User: The target is the DUF4468 domain-containing protein from Macellibacteroides fermentans.

Target sequence: MKYTLTFLTIVLMITSCNVENSKTNNIVDKFTWEVQLAGYDYEKLDEKGEIRLEDFILEFEKFPWIEQIESRNKIQEGCSPSLFVNDHKSSTCLWVSMTGDKKEYVYLIGYVYKKTVKDYYGPGNPKEINWVEIYLTDDAELVKRCYNLFFHRETAKLVKRLKKLEMYGEAESLQQ

Starting binder: MKDYRRILFRFKNKKGEPIEVILLVYKNGSVIVEAPTELDEDEVKKIEFYLKIHGLKLSKIIQV

Predicted starting complex, target first:
Amino acid sequence: MKYTLTFLTIVLMITSCNVENSKTNNIVDKFTWEVQLAGYDYEKLDEKGEIRLEDFILEFEKFPWIEQIESRNKIQEGCSPSLFVNDHKSSTCLWVSMTGDKKEYVYLIGYVYKKTVKDYYGPGNPKEINWVEIYLTDDAELVKRCYNLFFHRETAKLVKRLKKLEMYGEAESLQQ
Amino acid sequence: MKDYRRILFRFKNKKGEPIEVILLVYKNGSVIVEAPTELDEDEVKKIEFYLKIHGLKLSKIIQV
Repeated sequence: MKYTLTFLTIVLMITSCNVENSKTNNIVDKFTWEVQLAGYDYEKLDEKGEIRLEDFILEFEKFPWIEQIESRNKIQEGCSPSLFVNDHKSSTCLWVSMTGDKKEYVYLIGYVYKKTVKDYYGPGNPKEINWVEIYLTDDAELVKRCYNLFFHRETAKLVKRLKKLEMYGEAESLQQ
Repeated sequence: MKDYRRILFRFKNKKGEPIEVILLVYKNGSVIVEAPTELDEDEVKKIEFYLKIHGLKLSKIIQV
């Protein structure tokens, strides 16, 4: 009951005056990030809030990648560990995941963007979907360089850099 | 009974040929794969690997 009333109050405040515009612009200009730990259901994400490039790089470096993939290998269920960064201005996401084991592992880099598909699922039925292109690298420094380009919104340079990598595949994103 | 998400997945096989499949992703994490042609063992493994990254399980493959 009180949650519903609180929600309505927040919605009304969002639709008012210059303060609402300031809050809306603040959200649109921000990057947020999420964490998916090994073994999570594919829809489960830990929302971490806003982040800047410098702090994300530190989080990427301290993230227990090897322990996570070893945990996934023991559990044999759920997702691989992943970090996601969302650019709300362009409705894009750059995610990184790791698979393998401590002796031989690889990063997957997913670049998610809005794509309009006219006949993807049938003629004359256009739909805007989240599309992901997935690339492989064993180079953590390259991963960090991709995030630098992403946070600086250098989209053409990011795409050009990713296309030099081996592409694993592309799909409609499981993330909504 | 049709409560699933329909996901397009594209990849290249060992010969560099494009392969396109439809993933029918059910709420319980089971996946039925719809393929236009019979898939070889390596192509199936590539699909299974993609599903494993997302914590999904291959249930069966249907040729359509």

All structures and effects on binding here are computed predictions, not measurements.

In the binder's first strand, Leu8 rests against the target's Trp131 and shares a backbone hydrogen bond with its Glu172. L8P: keep or toss, binding-wise?

Reply: Keep; predicted binding improves, and this becomes the baseline. Pro8 retains both contacts and also packs against Glu172, while the binder's Arg5 gains a salt bridge to that glutamate. Proline restricts the backbone, which may hold the strand in a shape suited to pairing with the target.

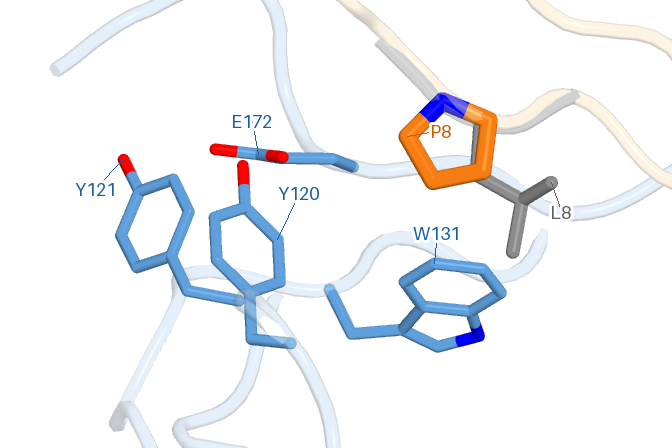
L8P beside the target's Trp131 and Glu172, with the old side chain gray, the new one orange and target residues blue. Here and below, any dashes link polar atoms that lie close in one sampled model; the discussion ignores those that don't recur across predictions.

User: Besides that salt bridge, the binder's Arg5 hydrogen-bonds to the target backbone at Ser173 and Leu174 and lies against Gln176. If R5P were made, would binding suffer?

Reply: Yes, binding is predicted to suffer, so Arg5 stays. Pro5 makes no lasting contact with the target. It has neither arginine's reach nor its charge and hydrogen-bond donors, which likely explains the loss.

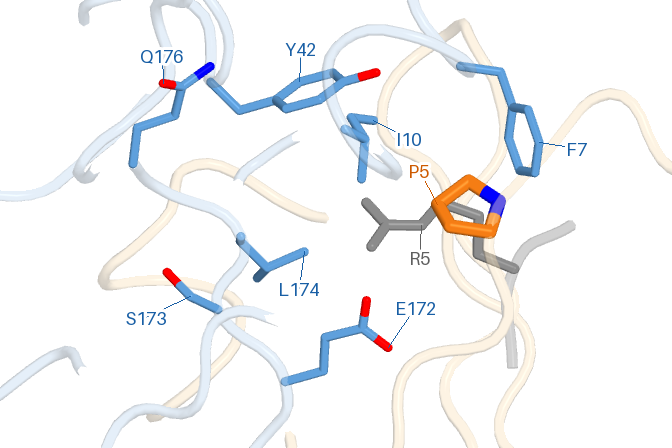
R5P with the target's Glu172, Ser173, Leu174 and Gln176.

User: The binder's Arg6 grazes the target's Tyr120 and Glu172. In the binder's helix, Lys52 leans on the target's Arg72, while Ile53 contacts Leu108 and bonds backbone to backbone with Ser80. Predict the outcome of R6P, K52W and I53V together on complex formation.

Reply: Complex formation is predicted to be favoured, and all three join the baseline. Pro6 packs against the target's Tyr121 and makes a backbone hydrogen bond with Tyr120. Trp52 still touches Arg72 and adds a backbone hydrogen bond to it, while Val53 preserves isoleucine's contacts. An aromatic ring plausibly suits Arg72 better than another positive charge does, but no single edit can take the credit.

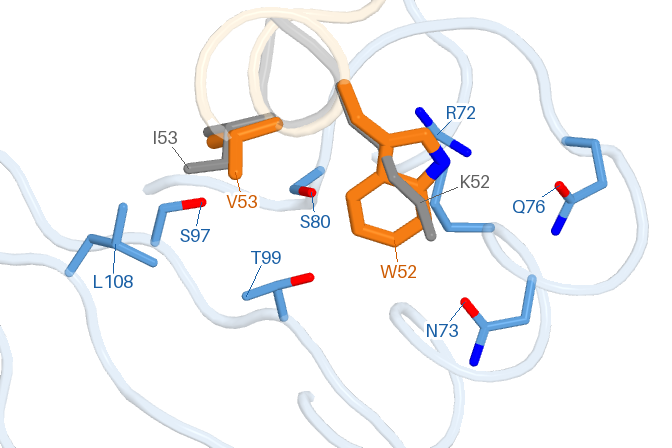
K52W and I53V near the target's Arg72, Ser80, Thr99 and Leu108.

User: Leu24, in the binder's second strand, touches the target's Tyr121. Would L24A make the binder better?

Reply: Probably not; predicted binding looks about the same, and the baseline keeps Leu24. Alanine loses the contact, and elsewhere the binder's Trp52 gains a hydrogen bond to the target's Thr99. The leucine contact seems dispensable.

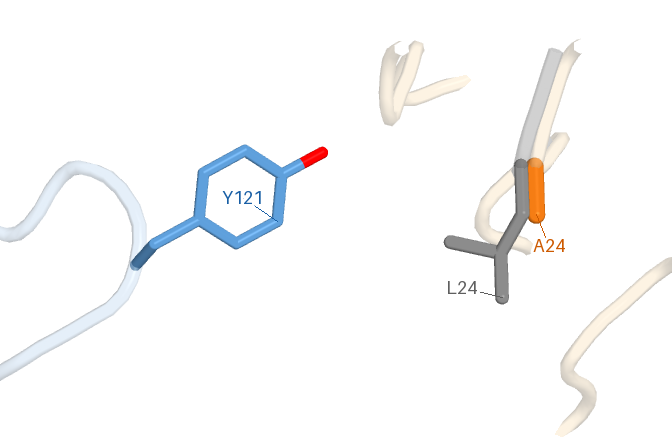
L24A next to the target's Tyr121.

User: Phe9, in the binder's first strand, sits against the target's Ala171. F9H: keep or toss?

Reply: Keep; binding improves in the prediction, so His9 enters the baseline. It packs against the target's Tyr168 and hydrogen-bonds to it. The binder's helix gains contacts too, Phe49 with Leu108 and Tyr50 with Tyr168 and Leu174. Histidine offers a flat ring with polar nitrogens, which may suit this tyrosine and help the helix settle.

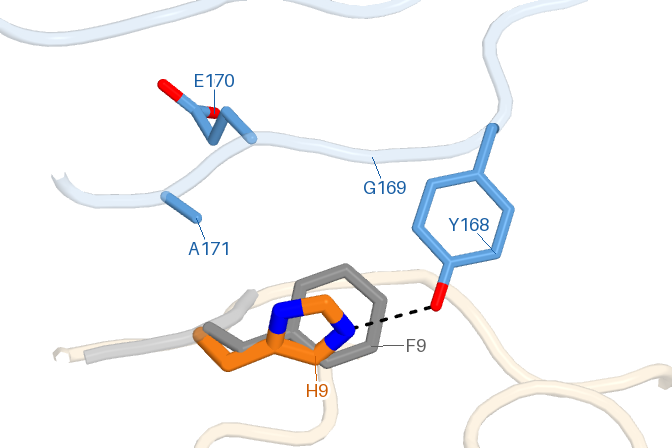
F9H with the target's Tyr168 through Ala171.

User: The binder's Phe49 nestles among the target's Thr99, Leu108, Leu136 and Tyr168. If F49L were made, would binding suffer?

Reply: Yes, predicted binding suffers badly, and Phe49 stays. Leu49 reaches Thr99 and Tyr168 but neither target leucine, and the binder's His9 loses its hydrogen bond to Tyr168. Leucine is hydrophobic but probably too small to fill the space as the ring does.

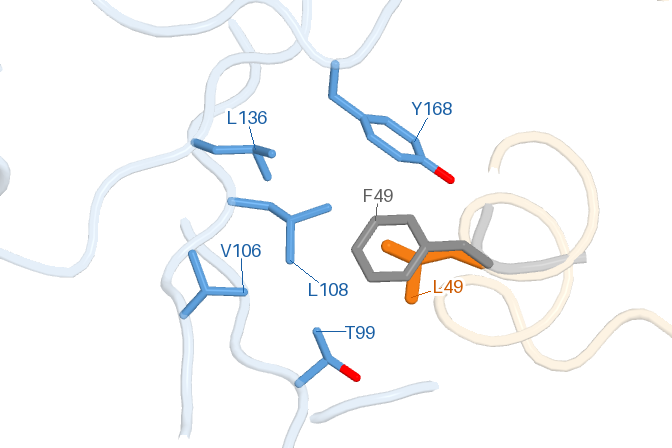
F49L among the target's Thr99, Leu108, Leu136 and Tyr168.

User: The binder's Tyr26 and Gly29, in its second and third strands, have no persistent target contacts. Its loop residue Gly55 brushes the target's Arg72, Gly78 and Cys79. What do you predict for Y26V, G29V and G55H together?

Reply: Complex formation is predicted to be strongly disfavoured, so none is carried forward. The binder has no reliably modelled placement, leaving no new contacts to interpret. Glycines allow backbone angles that other residues resist, so replacing two might disturb the fold, but the responsible edit is unknown.

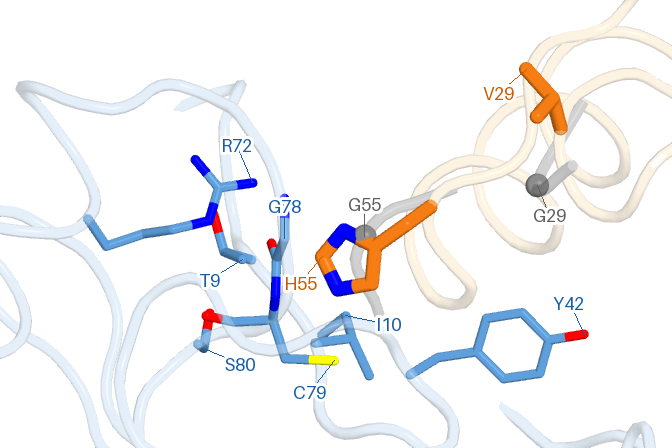
G55H and G29V, with target residues including Arg72, Gly78 and Cys79.

User: The binder's Pro8 lies against the target's Trp131 and Glu172. Would P8I make the binder better?

Reply: Probably not; it looks far worse in the prediction, and Pro8 stays. Ile8 keeps Trp131 and the backbone bond to Glu172, but trades packing on Glu172 for Tyr120. Next door, the binder's His9 leaves the target's Tyr168 for the Glu170 backbone. Proline may matter partly by positioning its neighbour.

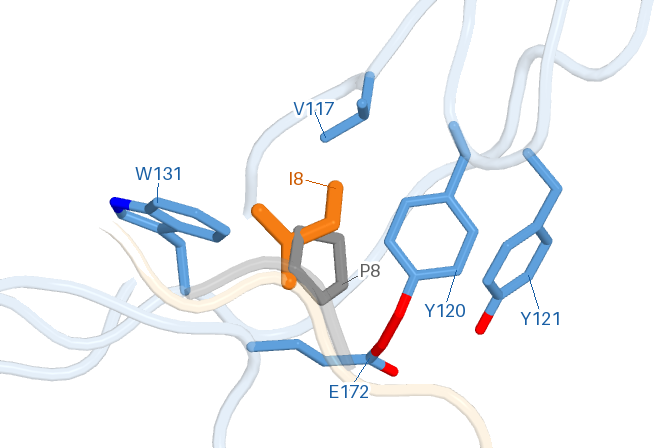
P8I with the target's Tyr120, Trp131 and Glu172.

User: The binder's Pro6 rests on the target's Tyr121. P6M: keep or toss?

Reply: Either; predicted binding is essentially unaffected, so the baseline retains proline. Met6 also packs against Tyr121 and adds a backbone hydrogen bond to it. A nonpolar surface for that ring seems to be enough here, even without proline's rigidity.

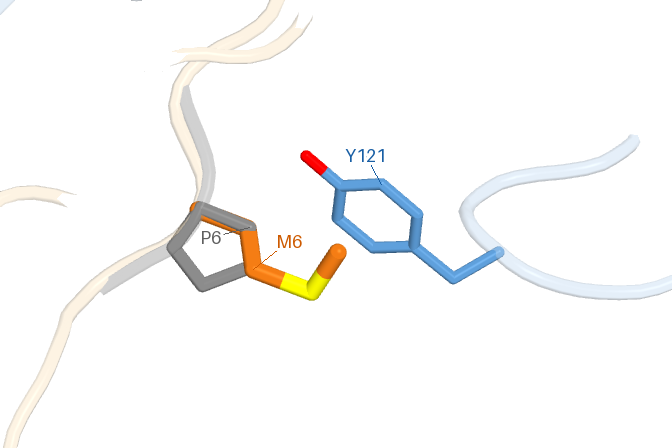
P6M beside the target's Tyr121.

User: The binder's Arg10 contacts the target's Trp131 and Glu170, pairs with the Glu170 backbone and sits near the like-charged Lys115. Its Phe11 skims the target's Tyr168 and Gly169, and its loop residue Leu56 meets Tyr42 and Leu174. If R10K, F11W and L56S were made, would binding suffer?

Reply: Yes, a large drop in binding is predicted, and all three are set aside. Lys10 loses Trp131 while staying near Lys115, Trp11 remains at the fringe, and Ser56 hardly reaches Tyr42 or Leu174. Lost packing at positions 10 and 56 is a plausible cause, though the edits cannot be separated.

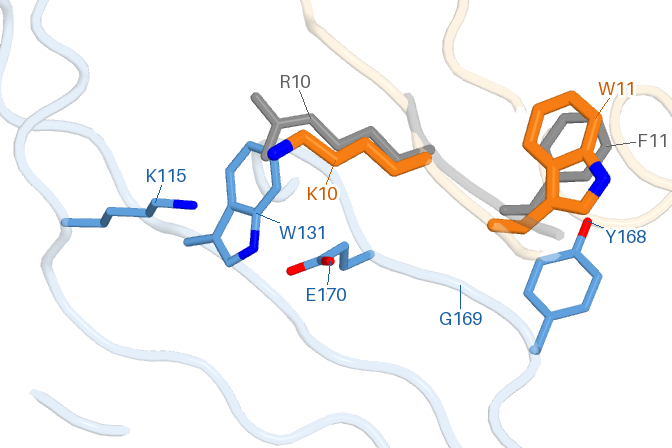
R10K and F11W near the target's Lys115, Trp131, Tyr168 and Glu170.

User: Tyr50, in the binder's helix, touches the target's Ile134, Tyr168 and Leu174. Predict the outcome of Y50F on complex formation.

Reply: It is predicted to be strongly disfavoured, so Tyr50 stays. Phe50 keeps Ile134 and Tyr168 but exchanges Leu174 for Ala171, and the binder's His9 and Lys46 both lose packing on Tyr168. The hydroxyl may help organize this cluster, although it shows no hydrogen bond of its own to the target.

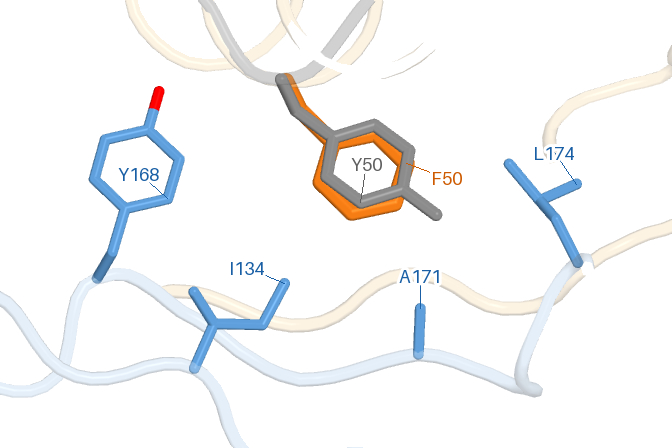
Y50F with the target's Ile134, Tyr168, Ala171 and Leu174.

User: Back at the binder's Pro6, which contacts the target's Tyr121, would P6S make the binder better?

Reply: Probably not; modelled binding is much worse, and Pro6 remains. Ser6 only brushes the target's Tyr120, Tyr121 and Glu172, and the binder's His9 again lets go of Tyr168. Small, polar serine likely lacks the packing surface that both proline and methionine supply.

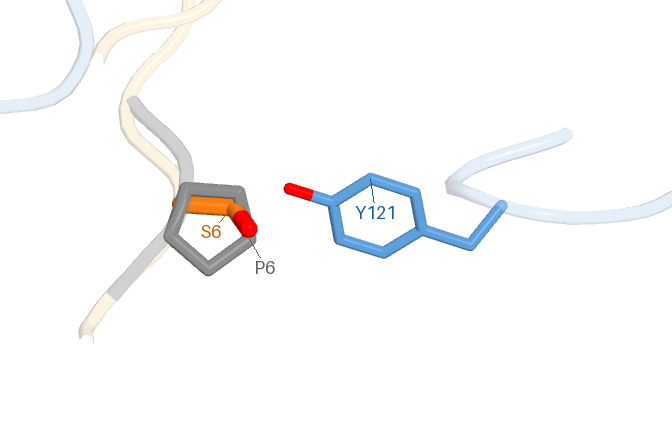
P6S beside the target's Tyr121.

User: Phe11, in the binder's first strand, has only glancing contact with the target's Tyr168 and Gly169. F11K: keep or toss?

Reply: Toss; predicted binding worsens sharply. Lys11 touches the same residues just as lightly, so its own contacts do not explain the result. The binder's His9 and Lys46 lose their packing on Tyr168, suggesting that the ring at position 11 supports the interface indirectly.

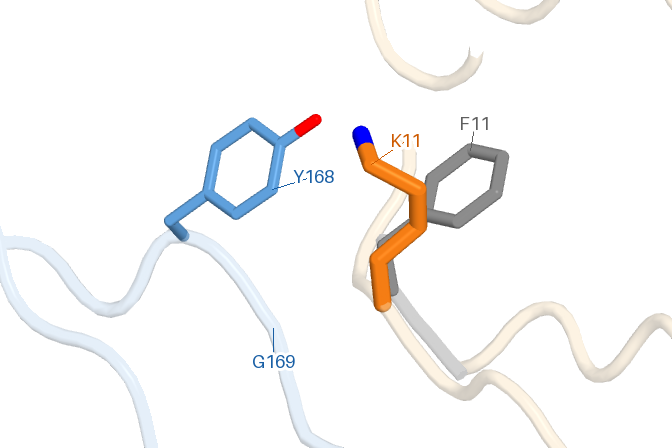
F11K near the target's Tyr168 and Gly169.

User: If that same Phe11, at the edge of the target's Tyr168 and Gly169, took the edit F11Y, would binding suffer?

Reply: No, it is expected to hold steady, and the baseline keeps Phe11. Tyr11 makes the same faint contacts, with no changes elsewhere. That fits a supporting role for an aromatic ring, with room for a hydroxyl.

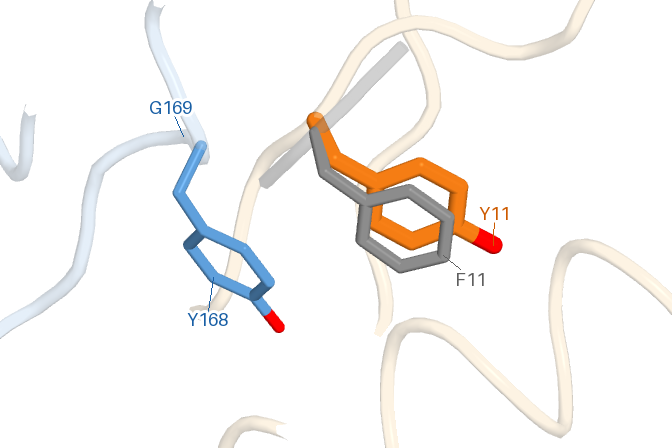
F11Y near the target's Tyr168 and Gly169.

User: L8P's reversal, P8L, replaces the binder proline that meets the target's Trp131 and Glu172. What is the predicted outcome?

Reply: Complex formation is predicted to be heavily disfavoured, so Pro8 stays. Leu8 keeps Trp131 and the backbone bond but no longer packs against Glu172, and the binder's His9 shifts from Tyr168 to Glu170 and Ala171. Leucine and isoleucine behave alike, which points to proline's shape and rigidity more than simple hydrophobicity.

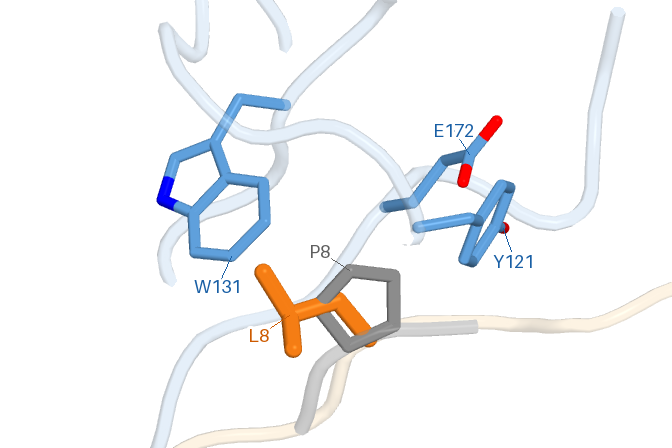
P8L with the target's Tyr121, Trp131 and Glu172.

User: The binder's Phe49 contacts the target's Thr99, Leu108, Leu136 and Tyr168. Would F49Y make the binder better?

Reply: Probably not; the prediction is far worse, and Phe49 is retained. Tyr49 hydrogen-bonds to Thr99 and still touches Tyr168, but loses both leucines. The binder's Tyr50 and Leu56 also part from the target's Leu174. The hydroxyl may draw the ring out of its hydrophobic seat, at a cost the new bond cannot repay.

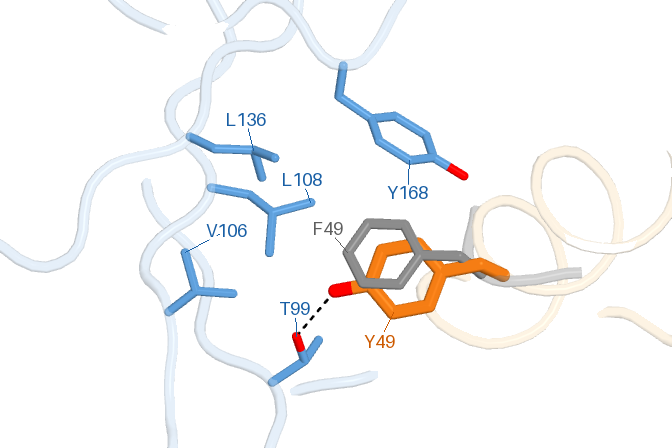
F49Y among the target's Thr99, Leu108, Leu136 and Tyr168.

User: F49D replaces that same ring, with its contacts to the target's Thr99, Leu108, Leu136 and Tyr168. Keep or toss?

Reply: Toss; predicted binding worsens. Asp49 loses all of that packing and makes only a backbone hydrogen bond with Tyr168, while the binder's His9 detaches from that tyrosine. A short, charged side chain probably suits this largely nonpolar site poorly. The contacts do not explain why the drop is smaller than with leucine or tyrosine.

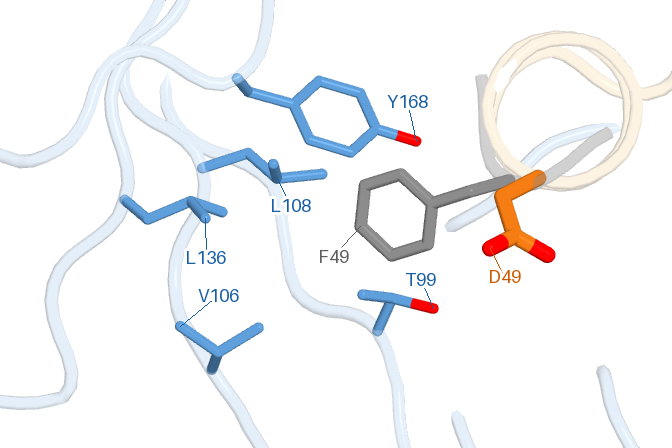
F49D among the target's Thr99, Leu108, Leu136 and Tyr168.

User: Ile7, in the binder's first strand, lies against the target's Glu172. If I7K were made, would binding suffer?

Reply: No, predicted binding holds about level, and Ile7 stays. Lys7 forms a salt bridge with Glu172, hydrogen-bonds to the Ser173 backbone and touches Leu174. However, the binder's Arg5 loses its salt bridge and both hydrogen bonds in that region. The lysine seems to take over arginine's job without adding to it.

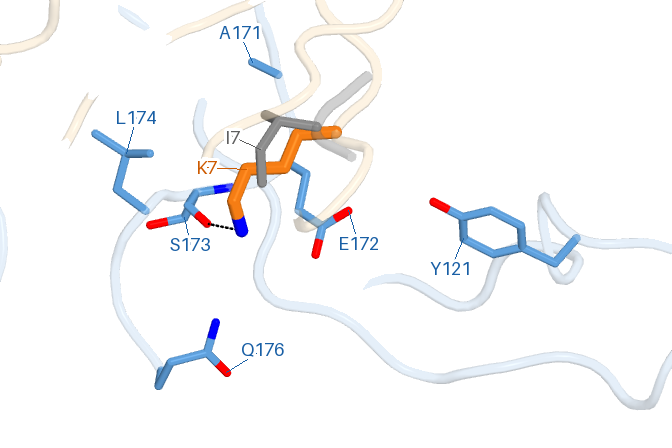
I7K with the target's Glu172, Ser173 and Leu174.

User: The binder's Arg10 contacts the target's Trp131 and Glu170, close to the positive Lys115. Predict the outcome of R10M on complex formation.

Reply: It is predicted to leave complex formation about unchanged, so Arg10 remains. Met10 preserves both packing contacts and the backbone bond to Glu170, and removes the like-charge pairing. Packing and backbone pairing appear to matter more here than charge.

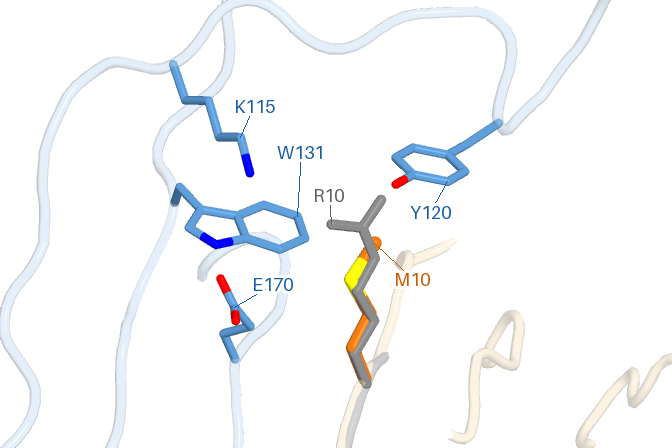
R10M with the target's Lys115, Trp131 and Glu170.

User: Which design is best overall, and what does this target want from a binder?

Reply: The best carries R6P, L8P, F9H, K52W and I53V, and is predicted to bind far better than the starting design, with a confidently modelled interface.

Final binder: MKDYRPIPHRFKNKKGEPIEVILLVYKNGSVIVEAPTELDEDEVKKIEFYLWVHGLKLSKIIQV

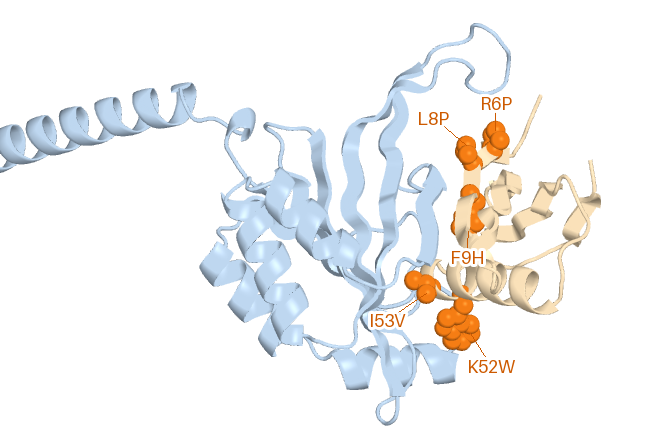
The final complex, with the target pale blue, the binder pale orange and the side chains that differ from the start as orange spheres.

The predictions favor a binder strand that pairs with the target backbone at Glu170 and Glu172. Along it, they favor arginine at position 5 for Glu172 and the backbone beyond, proline or methionine at 6 against Tyr121, proline at 8 against Trp131, and histidine at 9 against Tyr168. Position 10 accepts arginine or methionine, both of which reach Trp131, and position 11 does best with phenylalanine or tyrosine.

In the binder's helix, they favor Phe49 against the target's Leu108 and Leu136, and Tyr50 against Ile134, Tyr168 and Leu174. Trp52 by the target's Arg72 and Val53 by its Ser80 and Leu108 are supported only as part of a combined change.

The predictions argue against proline at 5, serine at 6, leucine or isoleucine at 8, lysine at 11, a smaller or more polar residue at 49, and removing the hydroxyl at 50. Many of the variants with weaker predicted binding lose the hydrogen bond between the binder's His9 and the target's Tyr168, so the predictions favor preserving the arrangement around that tyrosine.